# Mutating an antibody Fv against a Devosia DUF2188 protein

The target is a DUF2188 domain-containing protein from Devosia, and the sequence used here may be one domain of it.

Target sequence: MTTQDQAFYSSENGDQWLLVGRGTEHAKVRHQPNASSGGQVRDVALKDFLSREQNTPQGVALRHLMDDEAEEPRSGRP

The site combines helical residues, including Leu46, Lys47, Leu50, Arg63, Met66, Asp67 and Glu69, with loops around Glu25, Gln54 and Arg74. The binder is an antibody Fv.

Starting design: VH: QVQLVESGGGVVQPGRSLRLSCAASGFTFSNYNMHWVRQAPGKGLEWVAIIWYDGSNKYYADSVKGRFTISRDNSKNTLHLQMNSLRAEDTAIYYCARLVIYLEGGLYLAFISVWGQGTTVTVSS VL: QSVLTQPPSVSEAPRQRVTISCSGSSSNSDDLFVNWYQQFPGKAPKLLIYYDDIRRSGVSDRFSGSKSGTSASLAISGLQSEDEAYYYCAASDDSGNAYVFGGGTKLTVL

Co-folded model of the target and the binder:
């Protein structure tokens, strides 16, 4: 069975944020800029992201994801 | 509609046994570690036991160790607590609880995301 | 085997701010993430704050968590009568297999 990461937030201009490595000691938030923008993928530790961004649109979306937990897999994939 | 519904509470005499059940719905039960937490009348919350998502590991509070057994049936989405040799101090509301746990940098972040409504156990003669 | 210590009660007037403390008894309190639960009489607890300072979605921003040294705190600003409840701090132990609750704090809004 294939584990797949899914964006928990996508901005109007196509930037995406993903929760990667869910359920592992390497859980992190990945910011994946819109491919046409030329920006780089960036990873931030889960706690650091939440502490800095909990009130941003992507932070609010992550908090909703963590609150629901209905989609969380046993090995870190929703 | 994540939901946990406990059942099996009742009034029993000291030394007797009782089995609690918790029916889970609205989420993938086999992905989550599960807890039992109890609260004696007029008292605070007391953690009782944990079982890992796959049933592989079980841990108990010292106050119940050797008398209580936690178990789960992932095919039926149920959690159980077998309570043997009941004592008056086991009188409490028993809550089924779903744990979320993350490991980050060698540190555990664990919190209870969902609670049931509880089932009441009264141990009296 | 951590013990989390909370004051048994706190009280404050409406619209004011109150802080509820939670102190660990071991050197590990700096290394533990503290969660906060609210419980109304006759109801199950519900999660307010996790990861020391992250509000659960849907929780009013009048509630905030913080941690300084070995002590965690829950602050409630703009107090309302509906905030009267018991508040529990909690944390996992070092193994992630046991969970510890503080003794609980009764909040009274005068």
């Amino acid at each position: 069975m294939t584990t797949q990461d899914q964006a928990f937030y996508s901005s109007e201009n196509g930037d995406q944020w993903l929760l990667v490595g869910r359920g592992t000691e390497h859980a992190k938030v990945r910011h994946q800029p819109n491919a046409s923008s030329g920006g780089q993928v960036r990873d931030v530790a889960l706690k650091d992201f939440l502490s800095r961004e909990q009130n941003t649109p992507q932070g609010v979306a992550l908090r909703h994801l963590m609150d629901d937990e209905a989609e969380e897999p046993r090995s870190g994939r929703p | 509609q994540v939901q946990l519904v406990e059942s099996g509470g009742g009034v029993v005499q000291p030394g007797r046994s009782l089995r609690l059940s918790c029916a889970a719905s609205g989420f993938t039960f086999s992905n989550y570690n599960m807890h039992w937490v109890r609260q004696a009348p007029g008292k605070g919350l007391e953690w009782v036991a944990i079982i890992w998502y796959d049933g592989s590991n079980k841990y108990y509070a010292d106050s119940v160790k050797g008398r209580f057994t936690i178990s789960r049936d992932n095919s039926k989405n149920t959690l159980h607590l077998q309570m043997n040799s009941l004592r008056a101090e086991d009188t409490a509301i028993y809550y089924c609880a779903r744990l979320v746990i993350y490991l980050e940098g060698g540190l555990y972040l664990a919190f209870i995301s969902v609670w049931g409504q509880g089932t009441t156990v009264t141990v009296s003669s | 085997q951590s013990v989390l210590t909370q004051p048994p009660s706190v009280s404050e007037a409406p619209r004011q701010r109150v802080t509820i403390s939670c102190s660990g008894s071991s050197s590990n309190s700096d290394d533990l993430f503290v969660n906060w639960y609210q419980q109304f009489p006759g109801k199950a607890p519900k999660l307010l704050i996790y990861y020391d300072d992250i509000r659960r979605s849907g929780v009013s921003d009048r509630f905030s968590g913080s941690k300084s040294g070995t002590s965690a705190s829950l602050a409630i600003s703009g107090l309302q009568s509906e905030d009267e409840a018991y508040y529990y701090c909690a944390a996992s132990d070092d193994s992630g297999n046991a969970y510890v609750f503080g003794g609980g704090t009764k909040l009274t809004v005068l």

All structures and binding outcomes here come from prediction, not experiment. Binder residues are labelled VH or VL and numbered sequentially along each chain; unlabelled residues belong to the target. Each mutant is built on the working design, the best so far. At first this is the starting Fv, which cannot be placed reliably on the target.

## VH leucine 103 to glycine, VL serine 57 to leucine

These mutations in CDR-H3 and CDR-L2 leave predicted binding about the same. One removes a hydrophobic side chain and the other adds one, but the pose is uncertain both before and after, so there are no contacts to interpret. Neither is kept.

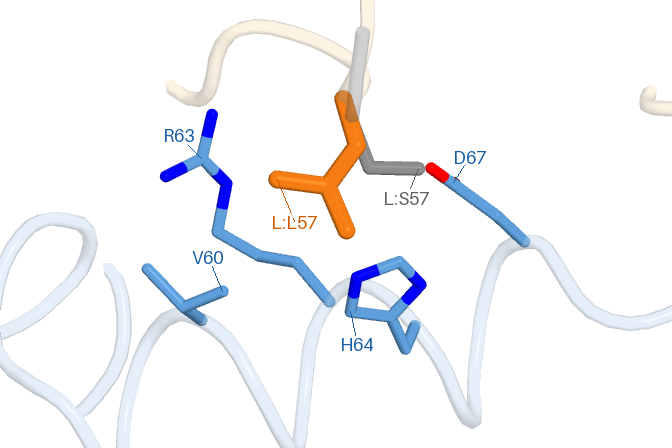
VL serine 57 to leucine, with the old side chain gray, the new one orange, and target Val60, Arg63, His64 and Asp67 blue. In every panel, a dashed line is a polar contact in that particular model; some don't hold up in repeat predictions, and the text doesn't count them.

## VH phenylalanine 111 to tyrosine, VL tyrosine 51 to phenylalanine, VL isoleucine 54 to valine

This triple mutant is a better predicted binder and becomes the working design. A defined pose now appears. In CDR-H3, VH Tyr111 hydrogen-bonds to the backbone of Met66. In CDR-L2, VL Phe51 lies against Lys47, Leu50 and Met66 and makes a backbone hydrogen bond to Lys47, while VL Val54 meets Leu50 and Arg63.

Nonpolar side chains plausibly suit this patch of leucine, methionine and the carbon stems of basic residues. Because the three mutations arrive together, none can be credited alone.

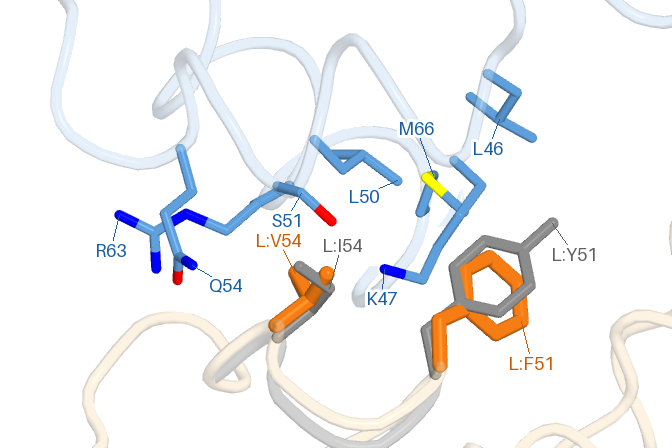
VL tyrosine 51 to phenylalanine and VL isoleucine 54 to valine, with target Leu46, Lys47, Leu50, Arg63 and Met66.

## VL phenylalanine 33 to alanine

Trimming this CDR-L1 side chain is computed to be favorable, and the mutation is kept. The old ring rests on Lys47, which the alanine only grazes. Lys47 switches its salt bridge from VL Asp53 to VL Asp52 and gains contact with VH Leu109. VL Phe51 loses its backbone hydrogen bond but reaches Leu46. Removing the ring may let the lysine settle more comfortably among its neighbors.

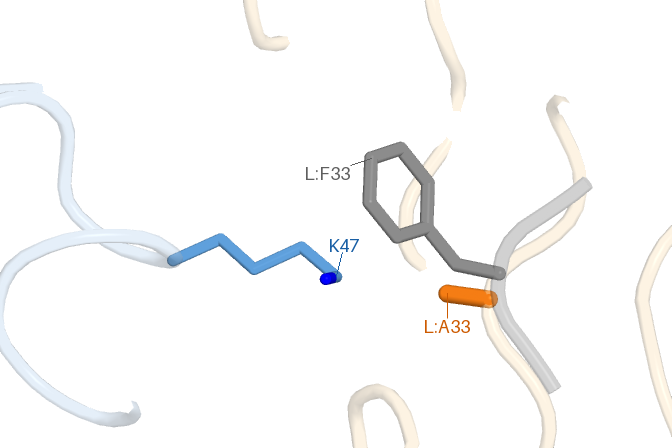
VL phenylalanine 33 to alanine, beside target Lys47.

## VL phenylalanine 51 to leucine

This CDR-L2 mutant comes out behind in the prediction. VL Phe51 covers Leu46, Lys47, Leu50 and Met66, whereas leucine loses the first and only brushes the others. Being hydrophobic is apparently not enough, and the patch seems to need the breadth of a ring. Phenylalanine stays.

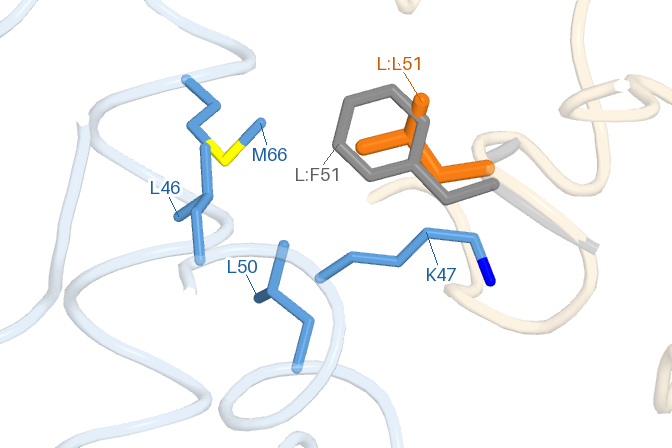
VL phenylalanine 51 to leucine, with target Leu46, Lys47, Leu50 and Met66.

## VH leucine 99 to threonine, VH tyrosine 108 to aspartate, VL arginine 56 to glutamine

Together these mutations are expected to hurt, and they are dropped. In CDR-L2, VL Gln56 still touches Asp67 but lacks the charge for the arginine's salt bridge. In CDR-H3, VH Asp108 forms a salt bridge with Arg77 where the tyrosine has no stable contact, and VH position 99 stays off the target. The lost ion pair may outweigh the new one, although two polar replacements could also unsettle CDR-H3.

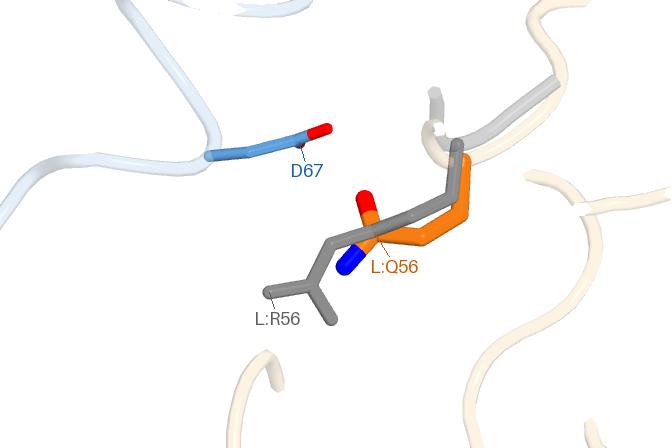
VL arginine 56 to glutamine, beside target Asp67.

## VH glutamate 104 to alanine, VH leucine 109 to phenylalanine

This CDR-H3 double mutant is a poorer predicted binder and is set aside. In the working design, VH Glu104 touches Ala45 and hydrogen-bonds to the backbone of Leu46 and Lys47, as a carboxylate often does at the start of a helix. VH Leu109 leans on Lys47. The mutant has no reliable pose, which could reflect the lost hydrogen bonds, crowding by the new ring, or both.

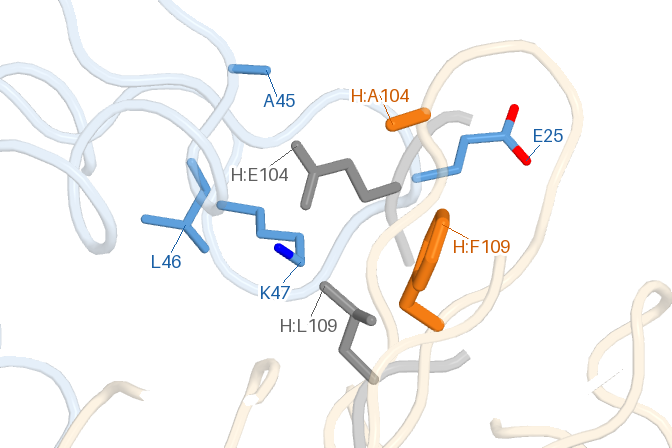
VH glutamate 104 to alanine and VH leucine 109 to phenylalanine, with target Glu25, Ala45, Leu46 and Lys47.

## VH asparagine 33 to histidine, VH tryptophan 52 to arginine

The prediction comes out about level for this CDR-H1 and CDR-H2 pair. Neither position holds a steady contact with the target before or after. Nearby VH Asn31 gains contact with Arg74 without evident benefit, and the working design is unchanged.

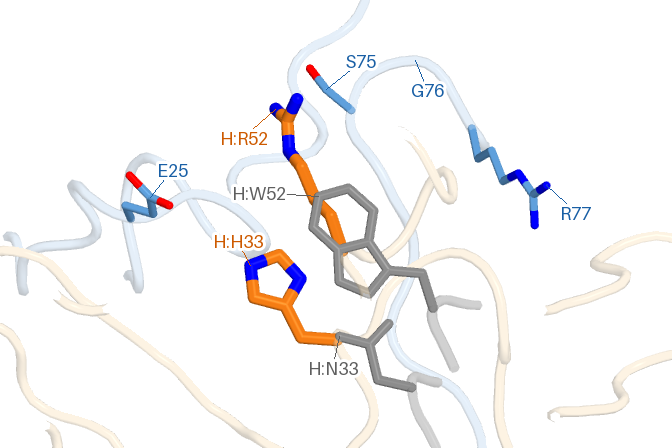
VH asparagine 33 to histidine and VH tryptophan 52 to arginine, with target Glu25, Ser75, Gly76 and Arg77.

## VH asparagine 33 to leucine

Leucine at this CDR-H1 position is expected to help and is carried forward. Like the asparagine, it makes no stable target contact. The pose shifts, however, and Glu25 gains a hydrogen bond from VH Tyr53 and packing from VH Tyr102. The effect is probably indirect, perhaps through the way the VH loops support one another.

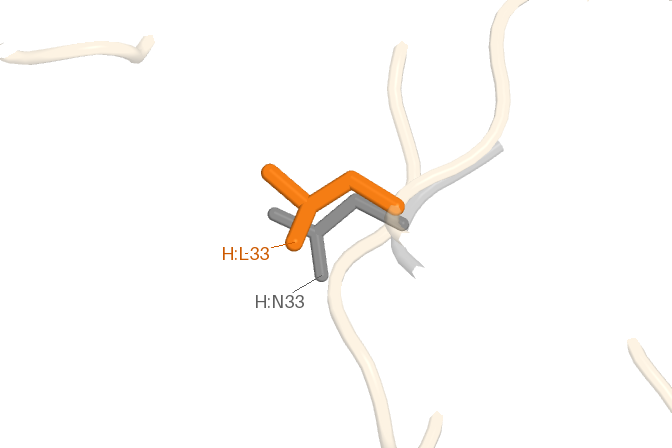
VH asparagine 33 to leucine, with the old binder overlaid on the new pose and no target residue near enough to draw.

## VH leucine 103 to valine, VL serine 57 to valine

The two valines come out ahead in the prediction and join the working design. In CDR-H3, VH Val103 preserves the backbone-to-backbone hydrogen bond with Glu25 and adds packing against Glu25 and His26. In CDR-L2, VL Val57 gives up the serine's hydrogen bond to Asp67 but spreads its contact from that residue to Arg63 and His64.

A beta-branched side chain may steady the extended loop at the first position and cover more of the helix at the second. Their contributions cannot be separated.

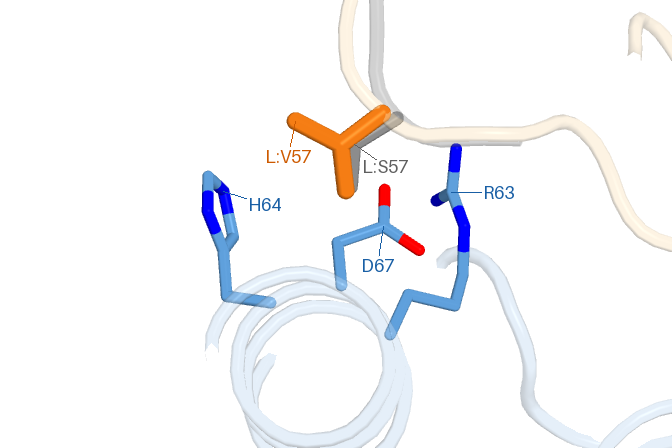
VL serine 57 to valine, with target Arg63, His64 and Asp67.

## VH tryptophan 52 to serine, VL tyrosine 50 to phenylalanine

This pair is computed to be favorable, and both mutations are kept. In CDR-H2, VH Trp52 only skims Glu25, and serine makes no steady contact. The framework ring at VL position 50 sits against Met66 with or without its hydroxyl. As the pose shifts, VH Ile101 reaches Glu25, and VL Arg56 loses packing against Asp67 while retaining the salt bridge. Less bulk may allow a better fit, but the local contacts do not show which mutation matters.

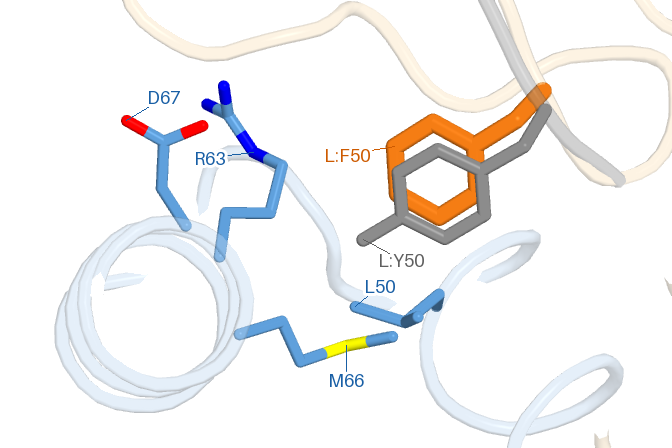
VL tyrosine 50 to phenylalanine, with target Leu50, Arg63, Met66 and Asp67.

## VH tyrosine 102 to phenylalanine

Removing this one CDR-H3 hydroxyl gives a far poorer predicted binder, so tyrosine stays. VH Tyr102 nestles among Glu25, Ala27, Leu46, Met66 and Arg74 and hydrogen-bonds to Glu69 and Arg74. Phenylalanine retains only the contacts with Leu46 and Met66. Glu25 also loses VH Tyr53 and VH Ile101, though it gains packing from VH Val103. The hydroxyl appears to hold the ring in a position that organizes the surrounding interface.

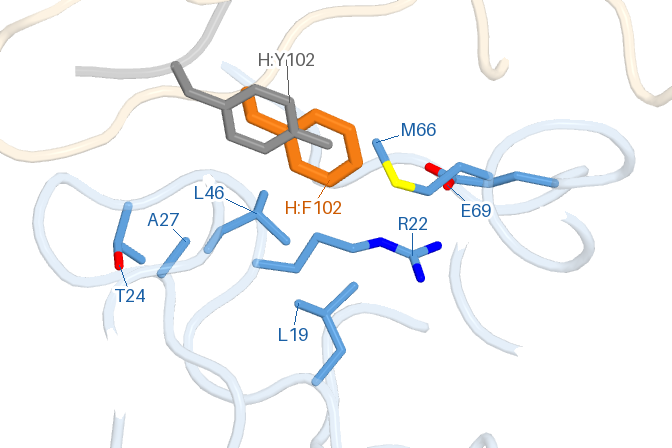
VH tyrosine 102 to phenylalanine, with target residues including Ala27, Leu46, Met66 and Glu69.

## VH tyrosine 102 to phenylalanine, VH glycine 105 to aspartate

This CDR-H3 combination is computed to be unfavorable and is not kept. The tyrosine's hydrogen bonds disappear again, as do the contacts of VH Tyr53 and VH Ile101 with Glu25. In a shifted pose, VH Phe102 meets Leu19 and Arg22 alongside Ala27, Leu46 and Met66. New main-chain hydrogen bonds join VH Asp105 to Glu25 and VH Val103 to Ala27, which may explain why the setback is smaller than with phenylalanine alone.

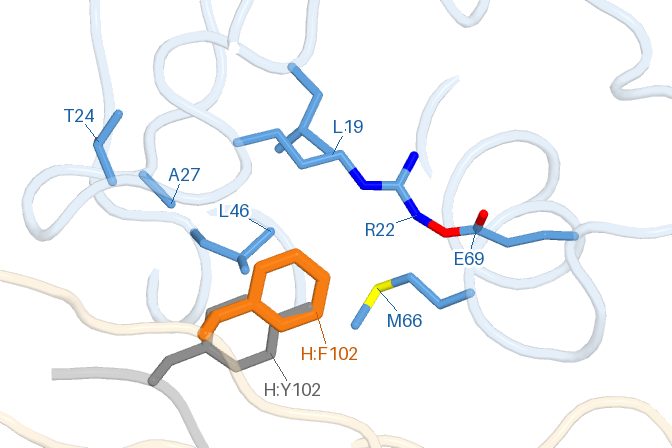
VH tyrosine 102 to phenylalanine, with target residues including Leu19, Arg22, Ala27, Leu46 and Met66.

## VH glycine 105 to aspartate

On its own, the aspartate is expected to hurt. It adds a hydrogen bond to His26 where glycine has no stable contact, and VH Val103 gains packing against Glu25. Yet VH Tyr53 and VH Ile101 both let go of Glu25. The new bond seems to cost a better arrangement nearby, and glycine remains.

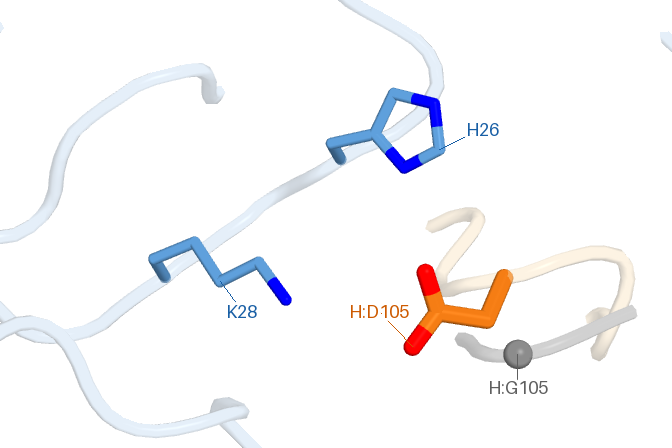
VH glycine 105 to aspartate, with target His26 and Lys28.

## VH tyrosine 102 to phenylalanine, VL serine 92 to alanine

This mutant comes out far behind in the prediction and is discarded. VL position 92, in CDR-L3, has no steady target contact as either residue. The pose shifts, and VH Phe102 touches Ala27, Leu46 and Met66 without the hydrogen bonds to Glu69 and Arg74. VH Tyr53 and VH Ile101 again lose Glu25. The resemblance to the single mutant points to the missing tyrosine hydroxyl as the main cause.

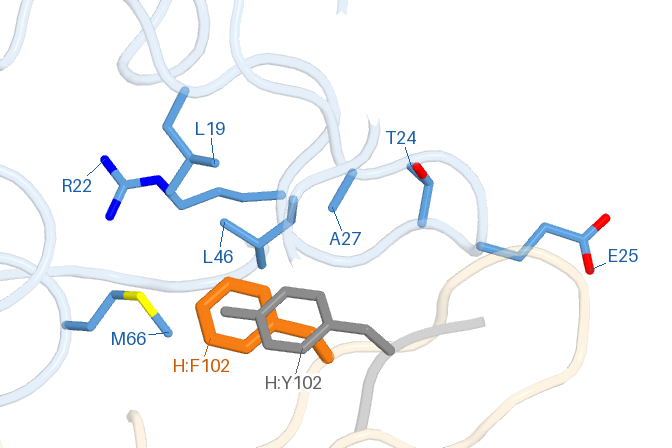
VH tyrosine 102 to phenylalanine, with target residues including Glu25, Ala27, Leu46 and Met66.

## VH tyrosine 53 to glutamate, VH valine 103 to leucine

These mutations are computed to be strongly unfavorable, and neither is kept. In CDR-H2, VH Glu53 loses the tyrosine's hydrogen bond and packing with Glu25, whose like charge may repel it. The pose shifts, and VH Leu103 lies against Thr24 and Glu25 while its backbone hydrogen bond moves from Glu25 to Ala27.

Some contacts appear, including a backbone bond from VH Gly105 to Glu25, but VH Ile101 and VH Tyr102 leave Glu25, and VL Phe51 leaves Leu46. Either mutation could contribute to this slippage.

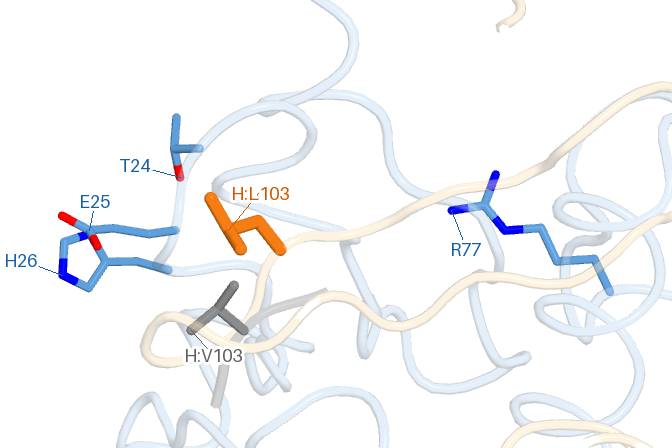
VH valine 103 to leucine, with target Thr24, Glu25, His26 and Arg77.

## The final design

The best design overall is the one formed by adding VH tryptophan 52 to serine and VL tyrosine 50 to phenylalanine. It also carries VH Leu33, VH Val103, VH Tyr111, VL Ala33, VL Phe51, VL Val54 and VL Val57 from earlier mutants. It is a far better predicted binder than the start, with a confidently modelled interface.

Final sequence: VH: QVQLVESGGGVVQPGRSLRLSCAASGFTFSNYLMHWVRQAPGKGLEWVAIISYDGSNKYYADSVKGRFTISRDNSKNTLHLQMNSLRAEDTAIYYCARLVIYVEGGLYLAYISVWGQGTTVTVSS VL: QSVLTQPPSVSEAPRQRVTISCSGSSSNSDDLAVNWYQQFPGKAPKLLIFFDDVRRVGVSDRFSGSKSGTSASLAISGLQSEDEAYYYCAASDDSGNAYVFGGGTKLTVL

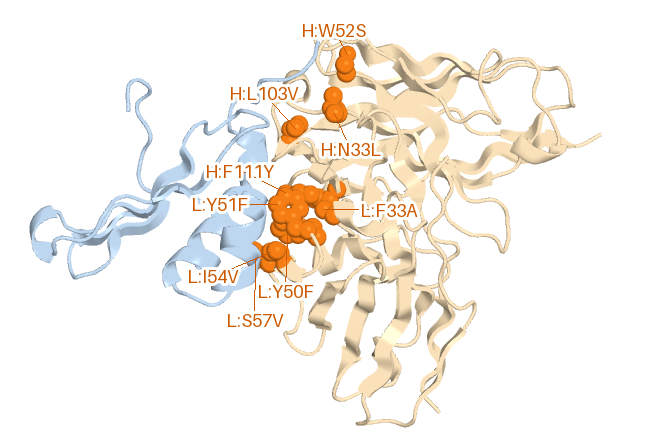
The final complex, with the target pale blue, the binder pale orange, and side chains that differ from the start as orange spheres.

## What this target wants from a binder

The predictions favor an interface carried by CDR-H3 and CDR-L2. The clearest preferences are VH Tyr102, whose ring packs while its hydroxyl appears to engage Glu69 and Arg74, and VL Phe51, whose broad ring spans Leu46, Lys47, Leu50 and Met66.

Other preferences rest on combined mutations or modelled contacts and are less certain. The Glu25 loop is held by VH Tyr53, VH Ile101 and the backbone of VH Val103. Acidic VH Glu104 meets the backbone of Leu46 and Lys47, while VL Asp52 pairs with Lys47 and VL Arg56 with Asp67. Compact, nonpolar VL Val54 and VL Val57 cover the helical surface around Arg63.

At the margins, the predictions favor alanine over phenylalanine at VL position 33 and leucine over asparagine at VH position 33. They disfavor removing the VH Tyr102 hydroxyl, shrinking VL Phe51 to leucine, and placing aspartate at VH position 105. They also disfavor the combinations that replace VH Tyr53, VH Glu104 or VL Arg56, even when new contacts appear elsewhere.